Substitutions in a nanobody against Endonuclease V

The starting design is a 123-residue nanobody that lies along a strand, a helix and nearby loops of Endonuclease V from Dehalococcoides mccartyi. All structures and outcomes here are computed predictions, plausible but unconfirmed by measurement.

Target: MNVKIKKLHNWDMTPTEAILLQRELAQKVSACGTLSSISLVAGADVWHSRTSGMGRAAVVVLSYPDMNLVEVSRSEGDCHIPYIPGLLSFREMPLLLSAFEGLESMPDFILMDGQGLAHPRRLGIASHLGLFLNKPVIGCAKSRLVGEYAPLADEAGSYSDLYHNSQLVGRVLRTRRGVNPLFISVGHKICLEEACSRVADCCRGYRLPEPLRHAHLAAAQLI

Starting design: EVQLVESGGGLVQPGGSLRLSCAASGFTFDIANMYWVRQAPGKGLEWVSEINYGGSSTKYADSVEGRFTISRDNAKNTLYLQMNSLRPEDTAVYYCAKKGYTERLGELRRDSRGQGTLVTVSS

Predicted complex (target, then binder):
């Protein structure tokens, strides 16, 4: 059984058209839901060559909760679209979707390297991906895009809620003592509390949860 | 199921032209990065040209640059290779391919190449 891609739109558009599309699609994002009967989790990341303009998306599937590697899918191609804050998904989604379409395993939920609702128009790459896959997706970003939060304690498990324009958009979570926190936000079909609990369940002593740590390595072709 | 069907090969004299087509199905074509490889008799596979999902970026092997043009029509799910100024050394089976690969439980899968179309350049 293969992962299905819901074709919502094509990818040939201007930045202005992309912003309008984000506003439209954001209305379709669900920040509701809890997960049951979980056996597989996926992590997804995109690597960009410093020199050639090539990009590589990797999707890794791990058993849950044991975190044993089950499957890796990679997609490669020329990626000369420059990074524009708030438009990351238009740069990375074609490669990501192609990698997901190659999977034989069916993940029950997905960790995406990037933002979900913690985004100027509430459609970060994790939310965009969740709509195309019609699956639960959690955004796990290494840096803040929008919002404010209170300082965190140094201990693992410490957190602060992330607010943007008085709206709760995510949670800043310290996953490893003394290391920069992660910015967790709902992508699609999951509530924030469940999303944070599932990210914590996937952590094994590193800053990144295991699905994303493996995805990072696979995208860089180190595994 | 990914299917790639090449056509348009044949016998042509040096200096001639051919246009190869590749009909694609079983995957989302307009997000896929595509390429052509060829295999001359008794030789290994040689990468020829590639094109990104939107068609905005193309690349060519040195041996064909200036003579071959890769293109795609995403509305028709079709990849093309226009081959001009053909030389005897261009004689090969040409394969259309989708970029990507998976590994599951140690099994590597690269089932993203068609059956090929033969191009023979001979006087």
């Amino acid at each position: 059984m293969n992962v299905k891609i819901k074709k919502l739109h094509n990818w040939d558009m201007t930045p202005t058209e992309a912003i309008l599309l984000q506003r439209e699609l954001a209305q379709k994002v669900s920040a509701c839901g809890t997960l049951s009967s979980i056996s597989l989790v996926a992590g997804a990341d995109v690597w960009h060559s410093r020199t050639s303009g090539m990009g590589r998306a990797a999707v890794v599937v791990l058993s849950y909760p044991d975190m044993n590697l089950v499957e890796v899918s990679r997609s490669e191609g020329d990626c000369h679209i420059p990074y524009i804050p708030g438009l990351l998904s238009f740069r990375e989604m074609p490669l990501l979707l192609s990698a997901f379409e190659g999977l034989e395993s069916m993940p029950d939920f997905i960790l995406m390297d990037g933002q979900g609702l913690a985004h100027p128009r509430r459609l970060g790459i994790a939310s965009h991906l969740g709509l195309f896959l019609n699956k639960p997706v959690i955004g796990c970003a290494k840096s803040r895009l929008v919002g404010e939060y209170a300082p965190l304690a140094d201990e693992a498990g410490s957190y602060s809620d992330l607010y943007h324009n008085s709206q709760l958009v995510g949670r800043v979570l310290r996953t490893r003592r003394g290391v920069n926190p992660l910015f967790i936000s709902v992508g699609h079909k999951i509530c924030l509390e469940e999303a944070c609990s599932r990210v914590a369940d996937c952590c094994r002593g590193y800053r990144l949860p295991e699905p994303l740590r493996h995805a990072h390595l696979a995208a860089a072709q180190l595994i | 199921e990914v299917q790639l069907v090449e056509s348009g090969g044949g016998l042509v004299q040096p200096g001639g032209s051919l246009r190869l087509s590749c009909a694609a199905s079983g995957f989302t074509f307009d997000i896929a990065n595509m390429y052509w490889v060829r295999q001359a008799p008794g030789k290994g596979l040689e990468w020829v040209s590639e094109i990104n999902y939107g068609g905005s970026s193309t690349k060519y092997a040195d041996s064909v640059e200036g003579r071959f043009t890769i293109s795609r029509d995403n509305a028709k799910n079709t990849l093309y290779l226009q081959m001009n100024s053909l030389r005897p050394e261009d004689t090969a089976v040409y394969y259309c391919a989708k970029k990507g690969y998976t590994e599951r439980l140690g099994e590597l899968r690269r089932d993203s190449r068609g059956q090929g179309t033969l191009v023979t350049v001979s006087s």

Numbering runs sequentially along each chain, not by an antibody scheme. In the binder's CDR1 loop, Thr28 and Ile31 meet the target helix spanning Pro94 to Glu101. CDR2 reaches target Asp78 and Pro94, while CDR3 pairs backbone to backbone with target Val72 and Arg74. This design is the first lead.

1. Binder Thr28 hydrogen-bonds to target Glu101, and binder Ile31 rests on target Pro94, Leu97 and Ser98. Should T28H+I31L be considered a downgrade from the current lead? Yes, a large predicted downgrade. The mutant has no reliable placement. Lost hydrogen bonds or a poorer fit on the helix could be responsible.

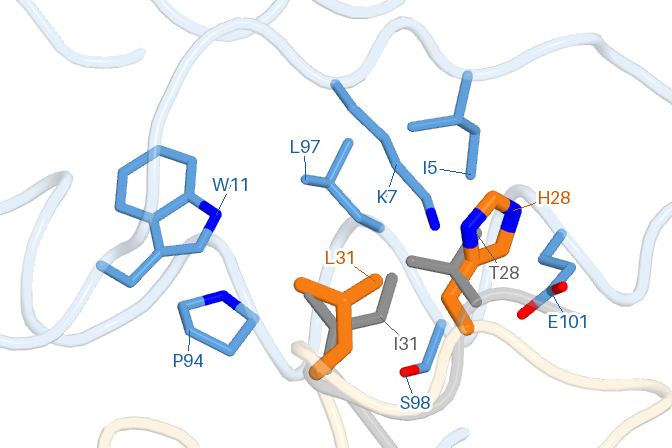
T28H+I31L, with old side chains gray, new ones orange and target residues, including Pro94, Leu97 and Glu101, blue. Here and below, any dashes link polar atoms that lie close in one sampled model; the description keeps to bonds found in a majority of the models.

2. Binder Asn33 touches target Glu76 and Gly77, bonding to the former's backbone, while binder Gly54 has no lasting contact. Does N33F+G54I give better affinity than the current lead has? Yes, better predicted affinity, and both substitutions carry forward. Phe33 lies against target Gly77 and Leu95, and Ile54 against target Trp11 and Asp12. Binder Ile31 and Tyr53 also reach that tryptophan. The pair probably helps by burying more nonpolar surface.

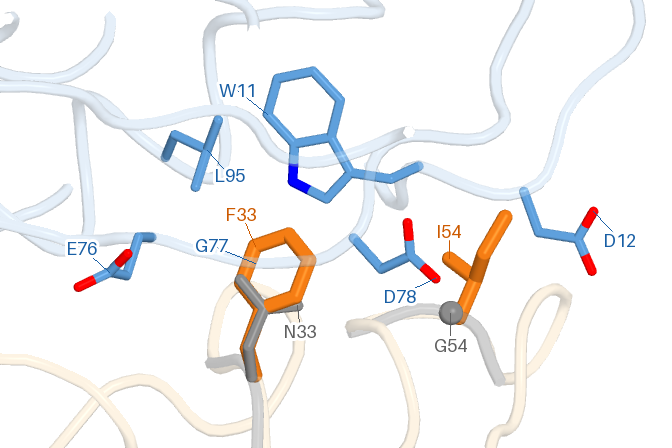
N33F+G54I with target Trp11, Asp12, Gly77 and Leu95.

3. Binder Tyr53 contacts target Trp11 and Pro94, and binder Arg104 contacts target Glu71 and Glu104. Would you expect Y53V+R104Y to loosen the binder's hold? Yes, the modelled hold loosens greatly. Tyr104 adds target Val70, but Val53 gives up target Trp11, and CDR3 loses packing on target Ser73 and Arg74. Either substitution may be at fault.

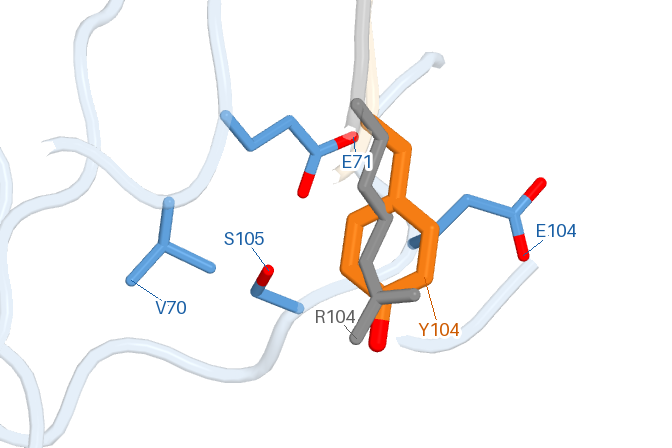
R104Y with target Val70, Glu71 and Glu104.

4. Binder Ile31 sits against target Trp11, Pro94 and Leu97, and binder Arg109 forms a salt bridge with target Glu104. Is I31Q+R109Y worse at binding than the current lead? Yes, it is predicted to be far worse. No dependable arrangement emerges, perhaps because a polar group enters a nonpolar patch while a charge pair disappears.

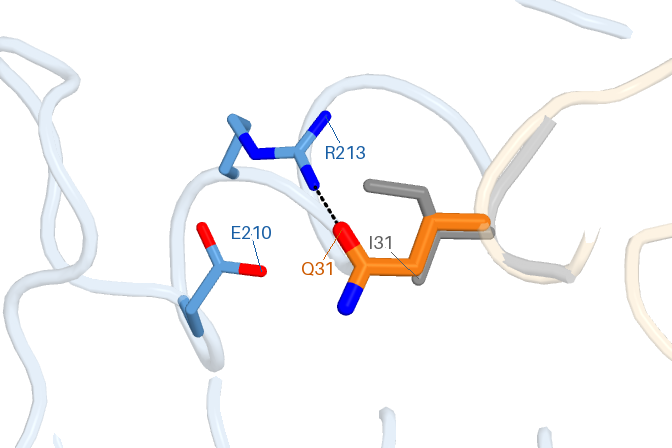
I31Q, with the old binder overlaid on the new pose, beside target Glu210 and Arg213.

5. Binder Lys99 grazes target Glu76, and binder Glu103 pairs backbones with target Val72. Is K99Q+E103W enhancing, neutral or detrimental for affinity? Detrimental, by prediction. The binder shifts: both new residues contact target Glu76, and Trp103 bonds to target Arg74 instead of Val72. Disturbed strand pairing may outweigh the added contacts.

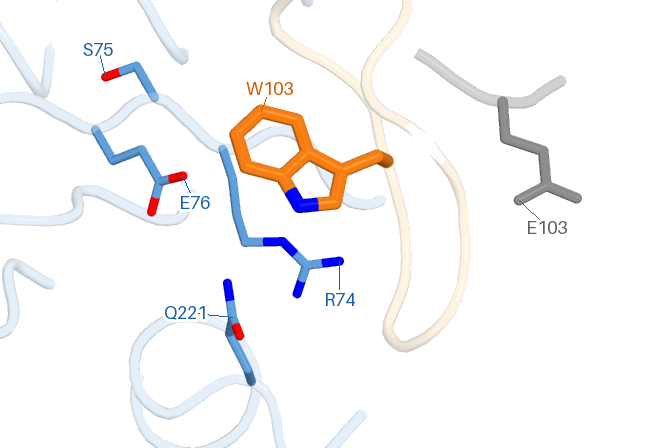
E103W, with the old binder overlaid on the new pose, beside target Arg74 and Glu76.

6. Binder Arg104 lies against target Glu71 and Glu104. What would you expect if R104F were tested? Expect weaker binding, most likely. Phe104 keeps those neighbours and adds target Val70, so this acidic spot probably values positive charge over extra packing.

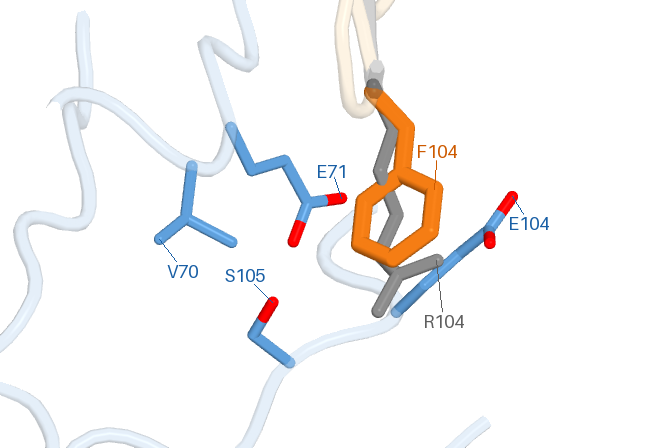
R104F with target Val70, Glu71 and Glu104.

7. Binder Gly100 brushes target Arg74 and Ser75, and binder Glu103 bonds to the backbone of target Val72. Should G100Y+E103M count as a downgrade? Yes, a predicted downgrade. Met103 keeps that bond and adds packing, but Tyr100 hardly engages. Binder Tyr101 loses target Gln221 and binder Arg104 loses target Glu71, suggesting a disturbed loop.

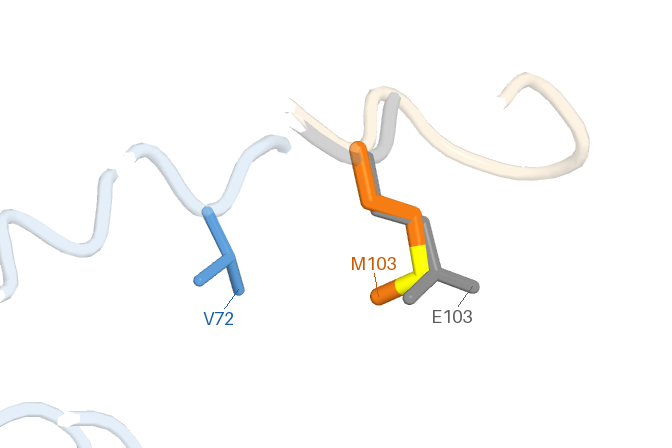
E103M with target Val72.

8. Binder Phe33 covers target Gly77 and Leu95, and binder Ile54 meets target Trp11 and Asp12. Does F33H+I54G improve affinity? No, computed affinity is much poorer. His33 touches target Glu76 through Asp78 as well as Leu95, but Gly54 has no stable partner. The more polar contacts apparently cannot replace the pair's hydrophobic bulk.

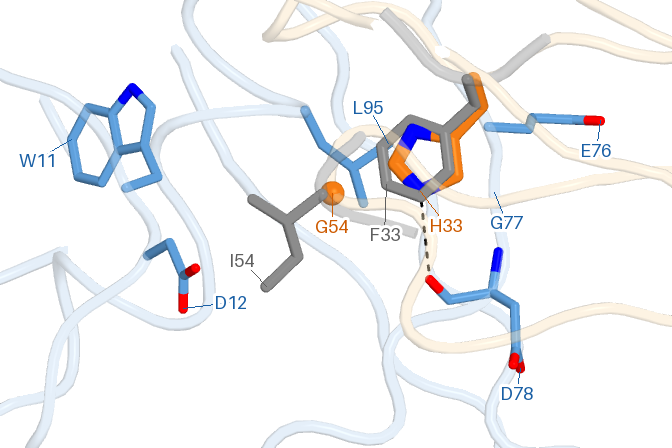
F33H+I54G with target Trp11, Asp12, Asp78 and Leu95.

9. Binder Phe33 rests on target Gly77 and Leu95, while binder Glu103 pairs with target Val72. Would F33S+E103V loosen the hold? Yes, the predicted hold loosens sharply. Val103 preserves the backbone bond, but Ser33 only skims the strand and misses target Leu95. Losing the ring is a plausible cause, though it is not isolated here.

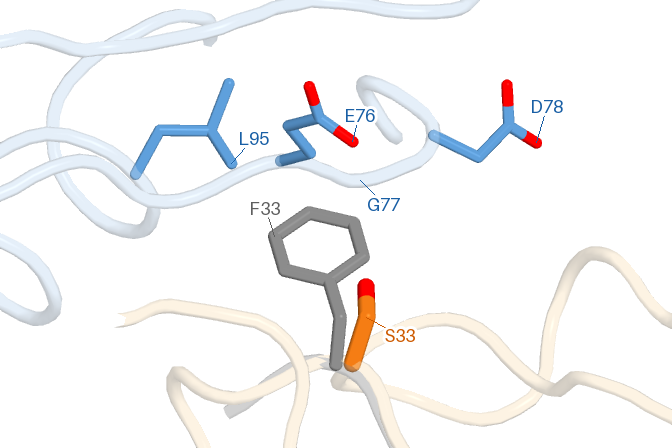
F33S with target Glu76, Gly77, Asp78 and Leu95.

10. Binder Tyr101 leans on target Arg74, pairs with its backbone and hydrogen-bonds to target Gln221. Is Y101E worse at binding than the current lead? No, it is predicted to be better, and it becomes the lead. The new glutamate keeps the backbone bond and forms a salt bridge with target Arg74, while binder Asp30 regains its starting bridge to target Lys7. Matching charges probably explain the gain.

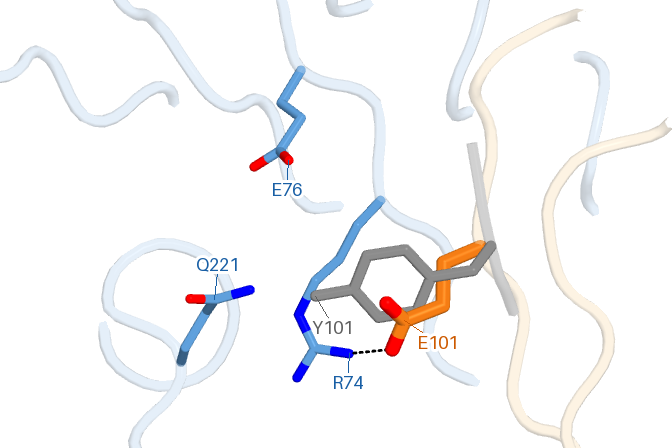
Y101E with target Arg74, Glu76 and Gln221.

11. Binder Ala32 has no regular partner, and binder Glu103 holds target Val72 through its backbone. How would you classify the effect of A32S+E103F on affinity? Neutral in the model, so the lead stays. Ser32 stays clear of the target and Phe103 keeps the bond, which needs no particular side chain. Binder Ile54 slips off target Trp11 and Asp12 at no evident net cost.

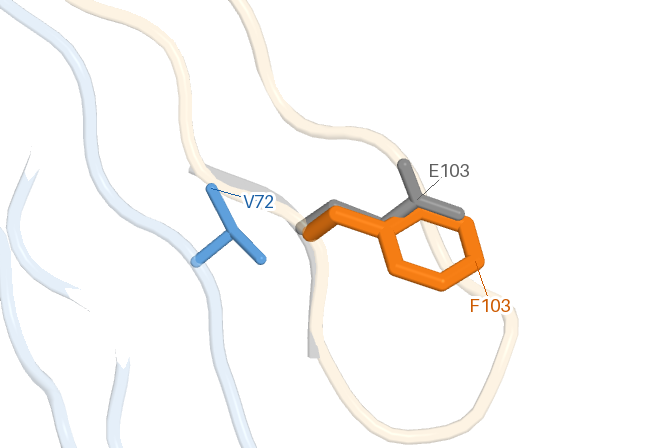
E103F with target Val72.

12. Given that binder Ala32 makes no lasting contact, what would you expect from A32S alone? Expect roughly unchanged binding, and the same lead. Ser32 merely brushes target Ser98, probably too lightly to matter.

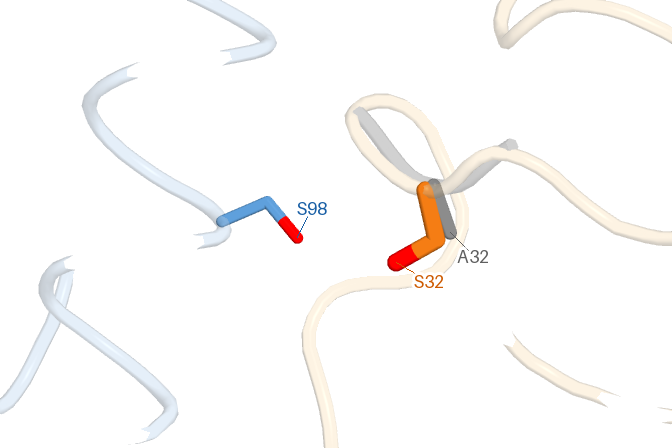
A32S with target Ser98.

13. Binder Arg110 has no consistent contact with the target. Should R110F be considered a downgrade? Yes, a severe one in the prediction. The mutant cannot be placed with confidence. Direct contacts do not explain this, though the arginine might support the shape of CDR3.

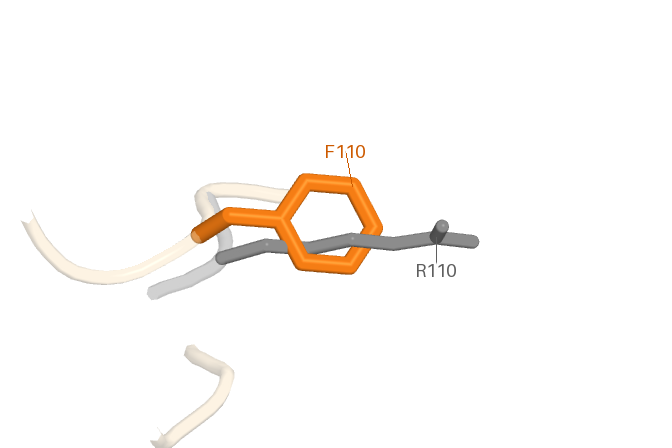
R110F, with no target residue close enough to draw.

14. Binder Glu103 pairs backbones with target Val72, and binder Leu105 grazes target Val70. Does E103F+L105R give better affinity than the current lead has? Yes, better computed affinity, and both substitutions are kept. Contacts at these positions are unchanged and do not explain the gain. E103F was neutral alongside A32S, hinting that Arg105 matters, perhaps through attraction to the acidic surface nearby, but L105R is not tested alone.

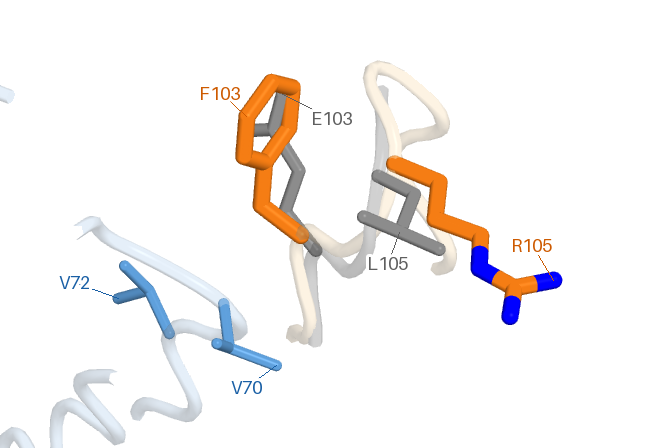
E103F+L105R with target Val70 and Val72.

15. Binder Asp30 bridges to target Lys7, while binder Tyr53 contacts target Trp11, His80 and Pro94 and bonds to the histidine's backbone. Would you expect D30F+Y53H to loosen the hold? Yes, the modelled hold loosens. Phe30 settles against target Lys7 and Trp11, and His53 no longer reaches target His80. The new packing probably fails to repay the lost salt bridge and hydrogen bond.

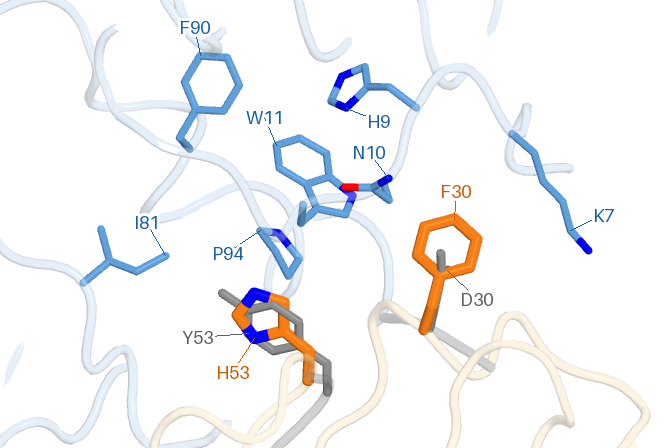
D30F+Y53H with target Lys7, Trp11 and Pro94.

16. Binder Phe33 now touches target Gly77, Asp78 and Leu95, and binder Phe103 pairs with target Val72. Is the F33N+F103E reversion worse at binding? Yes, it is predicted to be much worse. Glu103 keeps the pairing, while Asn33 trades the ring's packing for a bond to the backbone of target Glu76. This fits a preference for phenylalanine at 33, although the charge restored at 103 may contribute.

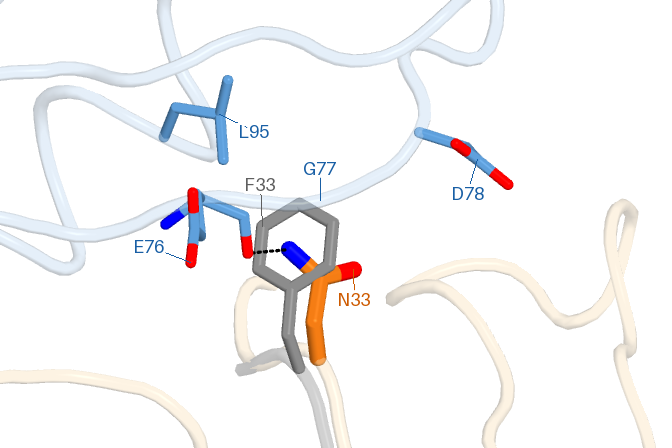
F33N with target Glu76, Gly77, Asp78 and Leu95.

17. Binder Ile54 now rests against target Asp12 and His80. Is I54D enhancing, neutral or detrimental? Strongly detrimental to predicted affinity. No trustworthy pose remains, probably because aspartate removes nonpolar packing and brings a like charge toward target Asp12.

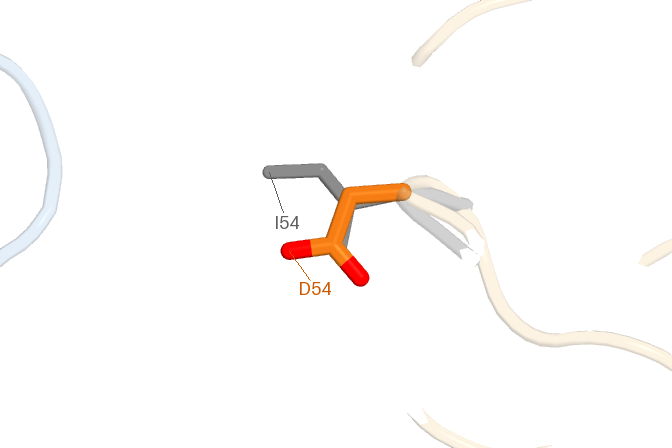
I54D, with the old binder overlaid on the new pose and no target residue close enough to draw.

18. Binder Ile54 contacts target Asp12 and His80, and binder Ser56 touches and hydrogen-bonds to that histidine. What would you expect from I54F+S56H? Expect weaker binding, probably. Phe54 only skims target Asp12 and Ile81, and His56 meets target His80 without the hydrogen bond. The larger rings seem to fit less well together.

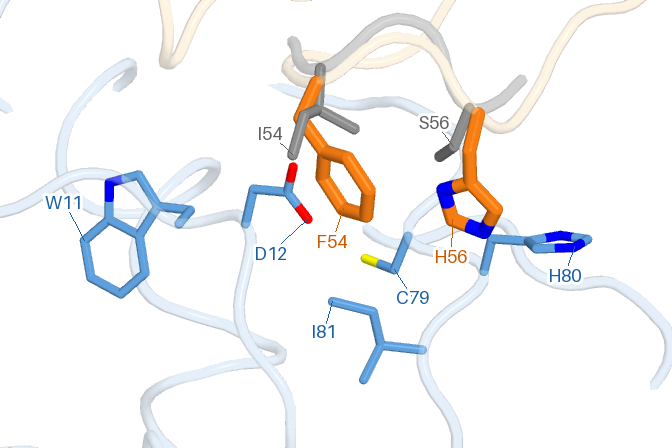
I54F+S56H with target Asp12, His80 and Ile81.

The best design carries N33F+G54I+Y101E+E103F+L105R. It is predicted to bind far better than the start, with a confidently modelled interface.

Final design: EVQLVESGGGLVQPGGSLRLSCAASGFTFDIAFMYWVRQAPGKGLEWVSEINYIGSSTKYADSVEGRFTISRDNAKNTLYLQMNSLRPEDTAVYYCAKKGETFRRGELRRDSRGQGTLVTVSS

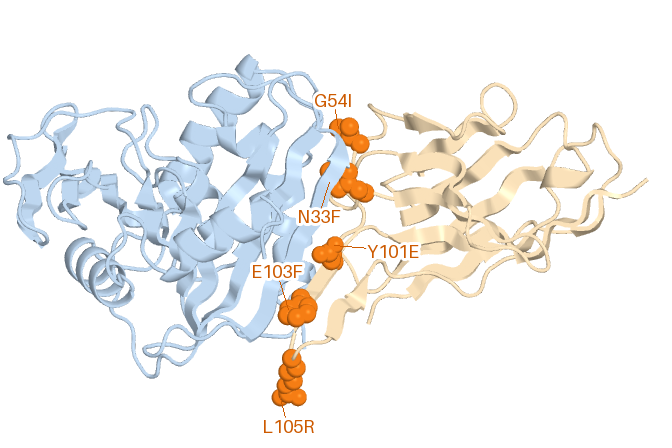
The final complex, with the target pale blue, the binder pale orange and side chains that differ from the start as orange spheres.

What does this target want from a binder? The predictions favor nonpolar packing from CDR1 and CDR2: Ile31 and Tyr53 against target Trp11 and Pro94, Phe33 over target Gly77 and Leu95, and Ile54 beside target Asp12 and His80. Around these, the best design keeps polar links from binder Thr28, Asp30 and Ser56 to target Glu101, Lys7 and His80 respectively, and from binder Ser57 and Lys59 to target Asp78. Most of the evidence for these loops comes from paired substitutions, so individual shares are uncertain.

In CDR3, the predictions favor backbone pairing with target Val72 and Arg74, supported by matching charges: glutamate at binder position 101 for target Arg74, and arginines at binder positions 104 and 109 for target Glu104. Binder Phe103 and Arg105 are favored together. The predictions disfavor aspartate at binder position 54, an aromatic ring at 104, and combinations that put a polar residue at 33 or displace the strand pairing. They also disfavor replacing binder Arg110 with phenylalanine, even though that arginine has no regular partner on the target.